# Nanobody designs against a Listeria LXG domain-containing protein

Target: MTRIDIAEVNHFLHELKIANQQAKTQITAIHNAITAYLQDDSLSGEAISASKGYYAATYLPLCASIKQALHVSEESLRKYITDFHSQVDSSPSAKIDAEGLYELDQKINRLENKSFRK

Starting nanobody (both chains numbered sequentially as shown): QVQLQESGGGLVQAGSSLRLACAATGSISSIKLMGWYRQAPGKQRGMVAIITSKGNTIYADSVKGRFTISRDNAKNTVYLQMNSLKPEDTATYYCHAAVELPDDDDDDPFWYWGQGTQVTVSS

All structures and binding effects here were computed, and none has been tested by experiment.

## CDR1 and CDR2 along target residues 31–53

L33R+D106S gave a predicted loss. In CDR1, L33 had only grazed target H31 and T35, while D106 in CDR3 had no stable partner. The design could not be placed reliably on the target, leaving the cause open.

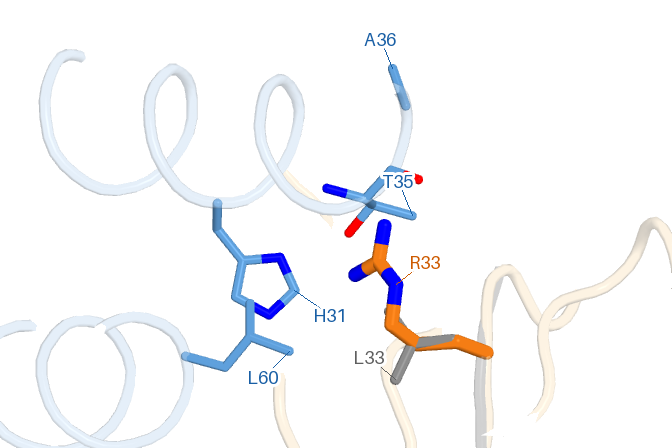
L33R, overlaid on the parent's pose near target H31, T35 and L60, with the old side chain gray, the new one orange and target residues blue. Dashes in these pictures mark polar contacts in a single prediction; the description keeps to bonds found in a majority of the models.

K32R+I58P+D104N was also inferior by the score, and its binding mode was uncertain. K32 had hydrogen-bonded to target N32, I58 in CDR2 had rested against target L38, and D104 had no lasting contact. Proline may have distorted the strand at 58, but it was not tested alone.

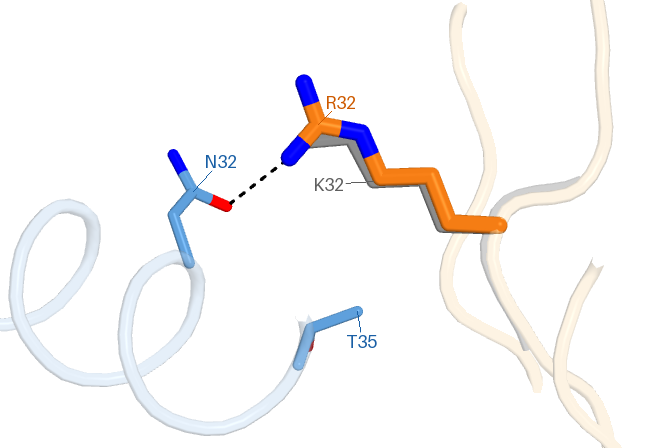
K32R beside target N32 and T35.

T52I+I58W left predicted binding essentially unchanged. I52 kept threonine's contact with target Q39 and added L38. W58 left L38 to pack against target K52 and G53 and hydrogen-bond to S49. The nanobody shifted, gaining a salt bridge from its K54 to target D41 but losing the bond from its K32 to target N32. These exchanges may have canceled out, and the starting sequence was kept.

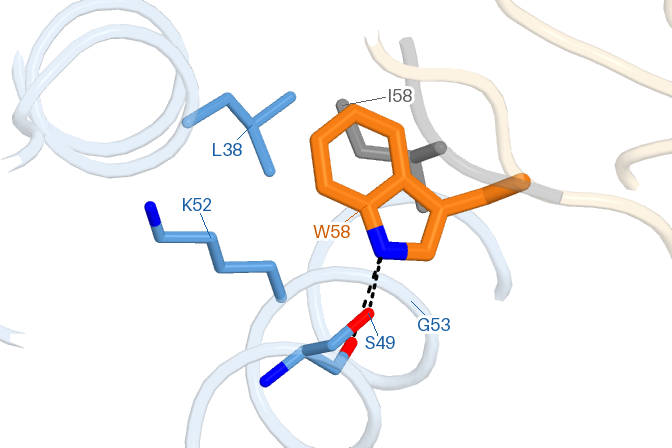
I58W among target L38, S49, K52 and G53.

K32D+E100R produced a large predicted gain and became the parent sequence. R100, replacing a CDR3 glutamate with no stable contact, took over the hydrogen bond to target N32, while D32 bonded to target H31. As the pose moved, binder K64 and D108 formed hydrogen bonds to target S49 and T28, respectively. The paired charge reversals seemed to engage both neighboring polar residues, though neither change could be credited separately.

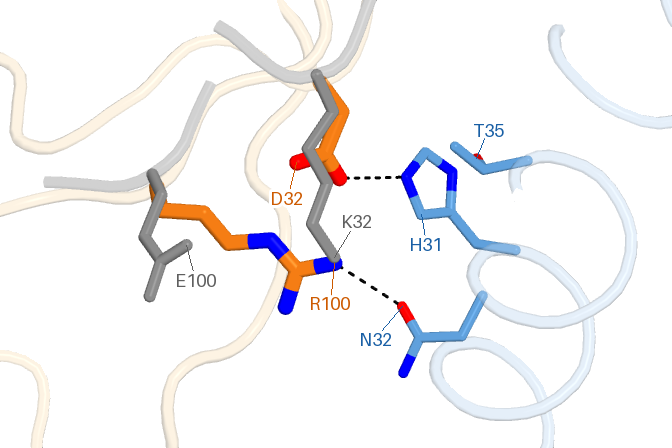
K32D and E100R facing target H31, N32 and T35.

## CDR3 and the patch around target H31, C63 and A64

With A98W+P109L, the score hardly moved, and the parent stayed. A98 had scarcely reached target H31, whereas W98 covered H31, C63 and A64. L109 preserved proline's packing on target T28 and H31 and its backbone hydrogen bond to K67. Binder W111 already covered the same patch as W98 in the parent, so a second tryptophan may have been redundant.

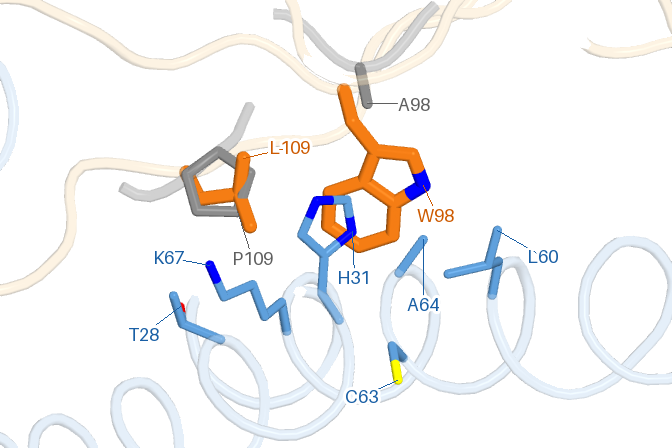
A98W and P109L near target T28, H31, C63, A64 and K67.

A large predicted loss followed A98E+W111D. W111 had lain across target H31, C63, A64 and K67; D111 retained A64 and formed a salt bridge with K67. E98 hydrogen-bonded to target H31, while binder D32 lost its bond there. Two carboxylates, which are costly to bury, were probably poor substitutes for aromatic packing on this partly nonpolar patch.

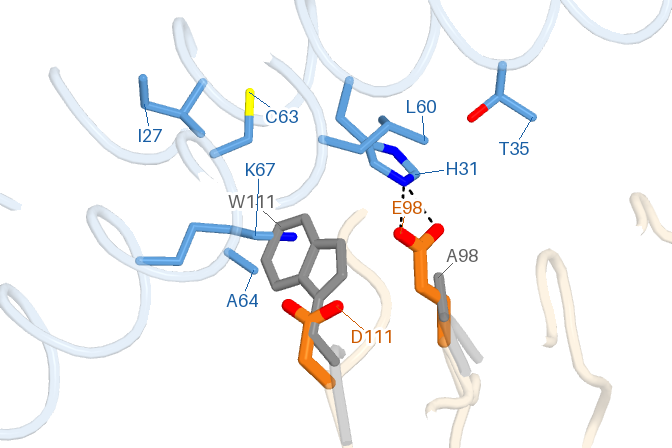
A98E and W111D near target H31, C63, A64 and K67.

N56V+P109R was far inferior by the score and yielded no dependable pose. In CDR2, N56 had packed against target L38 and Q39 and hydrogen-bonded to D41, a bond valine's side chain cannot make. Arginine at 109 may also have been unwelcome near the positive target K67.

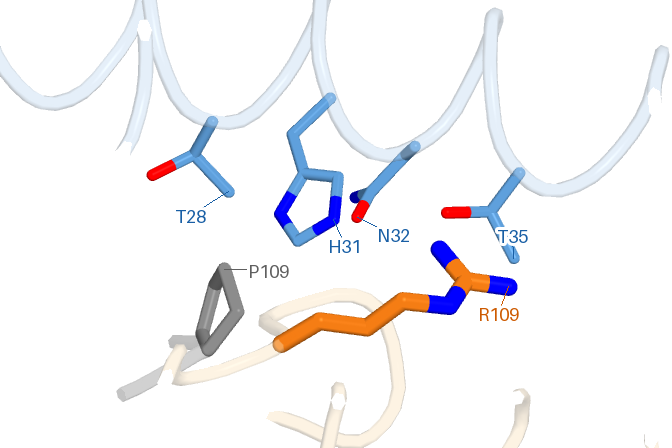
P109R near target T28, H31, N32 and T35.

D104R+W111D made no appreciable predicted difference and was not kept. Position 104 lacked a stable partner with either residue, and D111 only brushed target A64. The nanobody settled differently, with its D32 bonding to target T35 and Q39 instead of H31. Removing W111 was therefore not always costly, which suggested that E98 had contributed to the earlier loss.

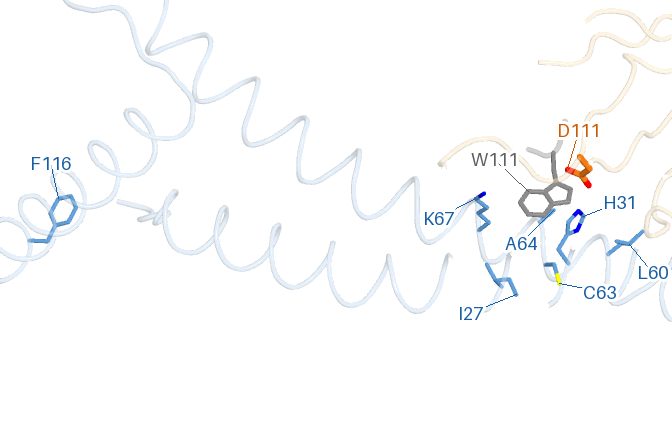
W111D beside target H31, C63, A64 and K67.

A98W+P109L+W111D was superior by the score and became the new parent sequence. W98 covered target H31, C63 and A64, L109 maintained proline's contacts, and D111 packed only against A64. Since A98W+P109L alone had been neutral, W111D made the difference in this background. The patch plausibly suited one tryptophan better than two, with the smaller residue at 111 leaving W98 room to settle.

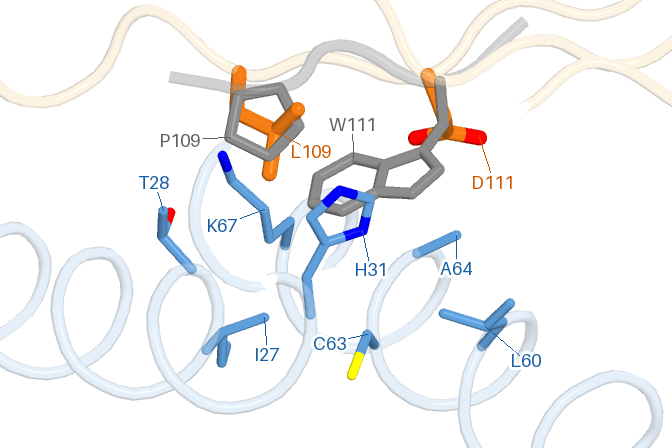
P109L and W111D near target T28, H31, A64 and K67.

## Contacts around target L60, K24 and Q39

L33S+D111A brought a predicted loss. L33 had packed against target L60 in the new parent, and serine barely reached it. A111 still touched target A64 but lacked aspartate's charge. Either reduced hydrophobic packing or the missing charge could have been responsible, and new hydrogen bonds from CDR2 to target Q39 evidently did not compensate.

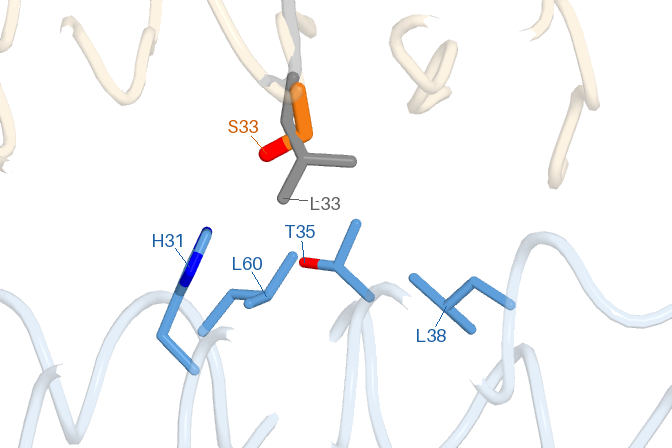
L33S near target H31, T35, L38 and L60.

For K54T+R100Q+D107W, the predicted loss was large, and no convincing complex emerged. K54 had packed against target Q39, R100 had hydrogen-bonded to target N32, and D107 had touched target K24 while forming a salt bridge with K67. With three contacting residues replaced together, the cause could not be assigned.

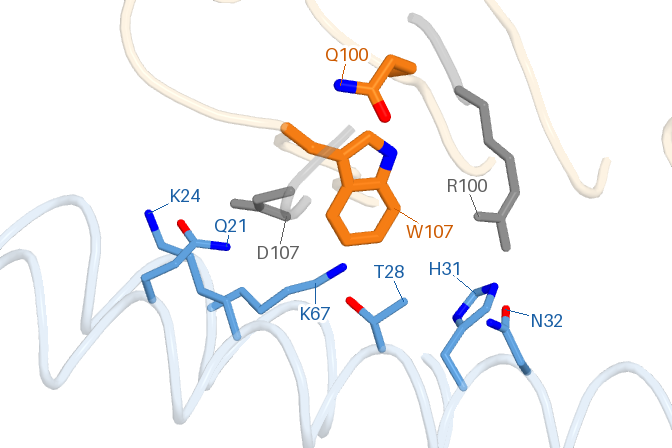
R100Q and D107W near target K24, H31, N32 and K67.

S29F+D107I scored about level with the parent, which was retained. Position 29 in CDR1 made no persistent contact before or after. I107 gave up the contacts with target K24 and K67 and only skimmed Q21 and T28, so the salt bridge appeared dispensable.

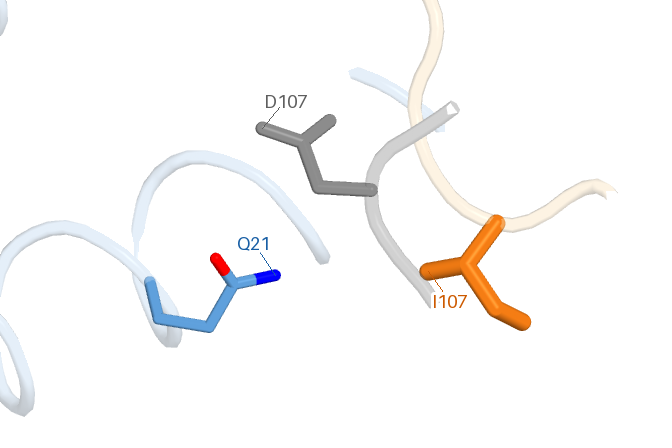
D107I near target Q21, with the parent overlaid on the new pose.

L33I+T52I+D106G was likewise neutral in prediction and was not adopted. I33 kept target L60 and added H31, consistent with an aliphatic side chain suiting that spot. I52 added target L38 to its Q39 contact, but binder N56 lost L38, perhaps canceling any benefit. G106 gave up only a faint contact with target Q21.

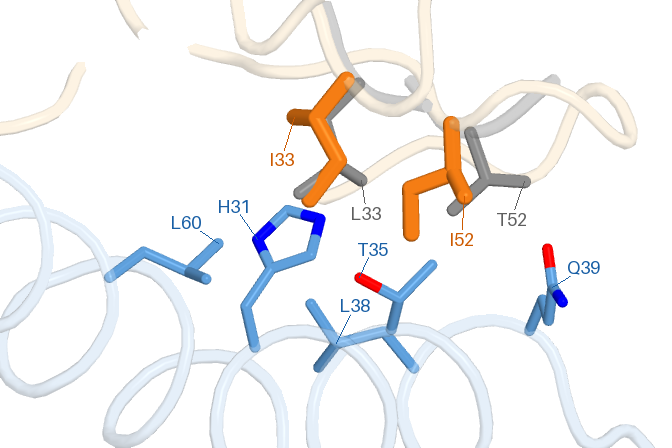
L33I and T52I near target H31, L38, Q39 and L60.

T52D+D103H+D111S fell far below the parent by the score and had no trustworthy pose. T52 had packed against target Q39, D103 had grazed target R117, and D111 had touched target A64. A carboxylate at 52 may have fitted poorly beside the hydrophobic target L38, although the other changes could also have mattered.

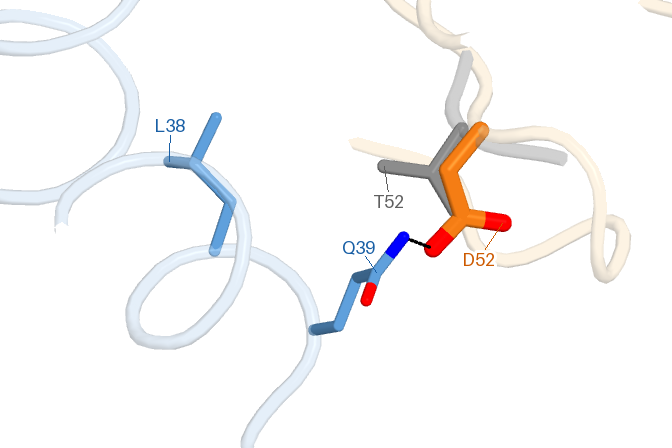
T52D beside target L38 and Q39.

## The two ends of the interface, near target K67 and L38

D104E+L109H+D111S led to a large predicted loss. D104 had formed a salt bridge with target R117 in this parent, which the longer glutamate did not keep. H109 held the backbone bond to target K67 but lost leucine's packing on T28 and H31, while S111 still touched A64. Binder R100 also lost its bond to target N32, suggesting a wider disturbance of CDR3.

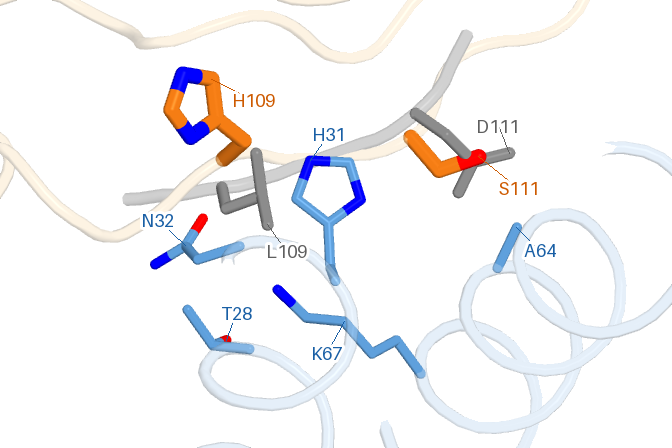
L109H and D111S near target T28, H31, A64 and K67.

T52M+D107W was far inferior by the score. M52 extended threonine's contact with target Q39 to T35 and L38. W107 exchanged the salt bridge for packing on target K67 and H71 while keeping K24. Elsewhere, binder D32, M47 and N56 lost packing on target H31, A56 and L38, respectively. Since isoleucine had been tolerated at both positions, the longer or bulkier replacements may have displaced their neighbors.

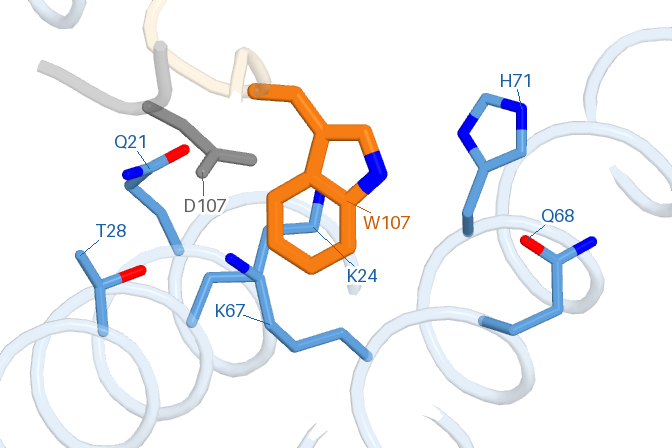
D107W among target K24, K67, Q68 and H71.

## What the predictions favored

The best design carried K32D+A98W+E100R+P109L+W111D. It represented a large predicted gain over the start, with a moderately confident modeled interface.

Final sequence: QVQLQESGGGLVQAGSSLRLACAATGSISSIDLMGWYRQAPGKQRGMVAIITSKGNTIYADSVKGRFTISRDNAKNTVYLQMNSLKPEDTATYYCHAWVRLPDDDDDDLFDYWGQGTQVTVSS

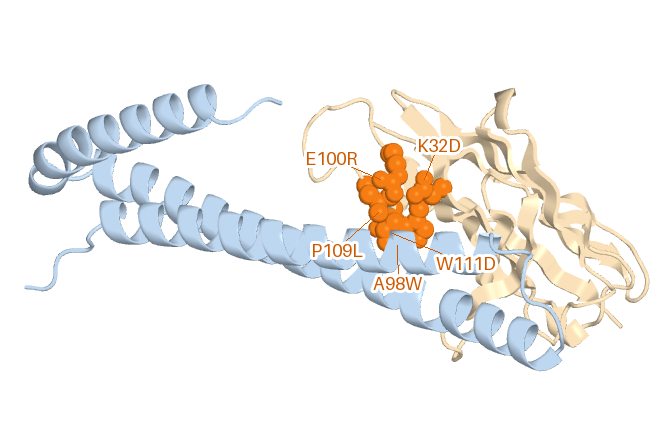
The final complex, with the target pale blue, the nanobody pale orange and side chains that differ from the start as orange spheres.

The predictions favored a polar pair, binder D32 and R100, hydrogen-bonding to target H31 and N32. They also favored a single tryptophan over target H31, C63 and A64, best supplied by W98 with aspartate at 111. Leucine or isoleucine at binder position 33 suited target L60, and leucine or proline at 109 suited target T28 and H31.

In CDR2, threonine or isoleucine fitted at 52, while S53 and N56 hydrogen-bonded to target Q39 and D41. Binder Y37, M47, I50 and I58 supplied packing across target L38, K52, A56, A57 and P61.

Changes to treat cautiously were polar residues at binder positions 33 and 109, glutamate at 98, aspartate or methionine at 52, tryptophan at 107, and alanine or serine at 111. Each appeared only in designs with predicted losses, but always alongside other changes, so its individual cost remained uncertain.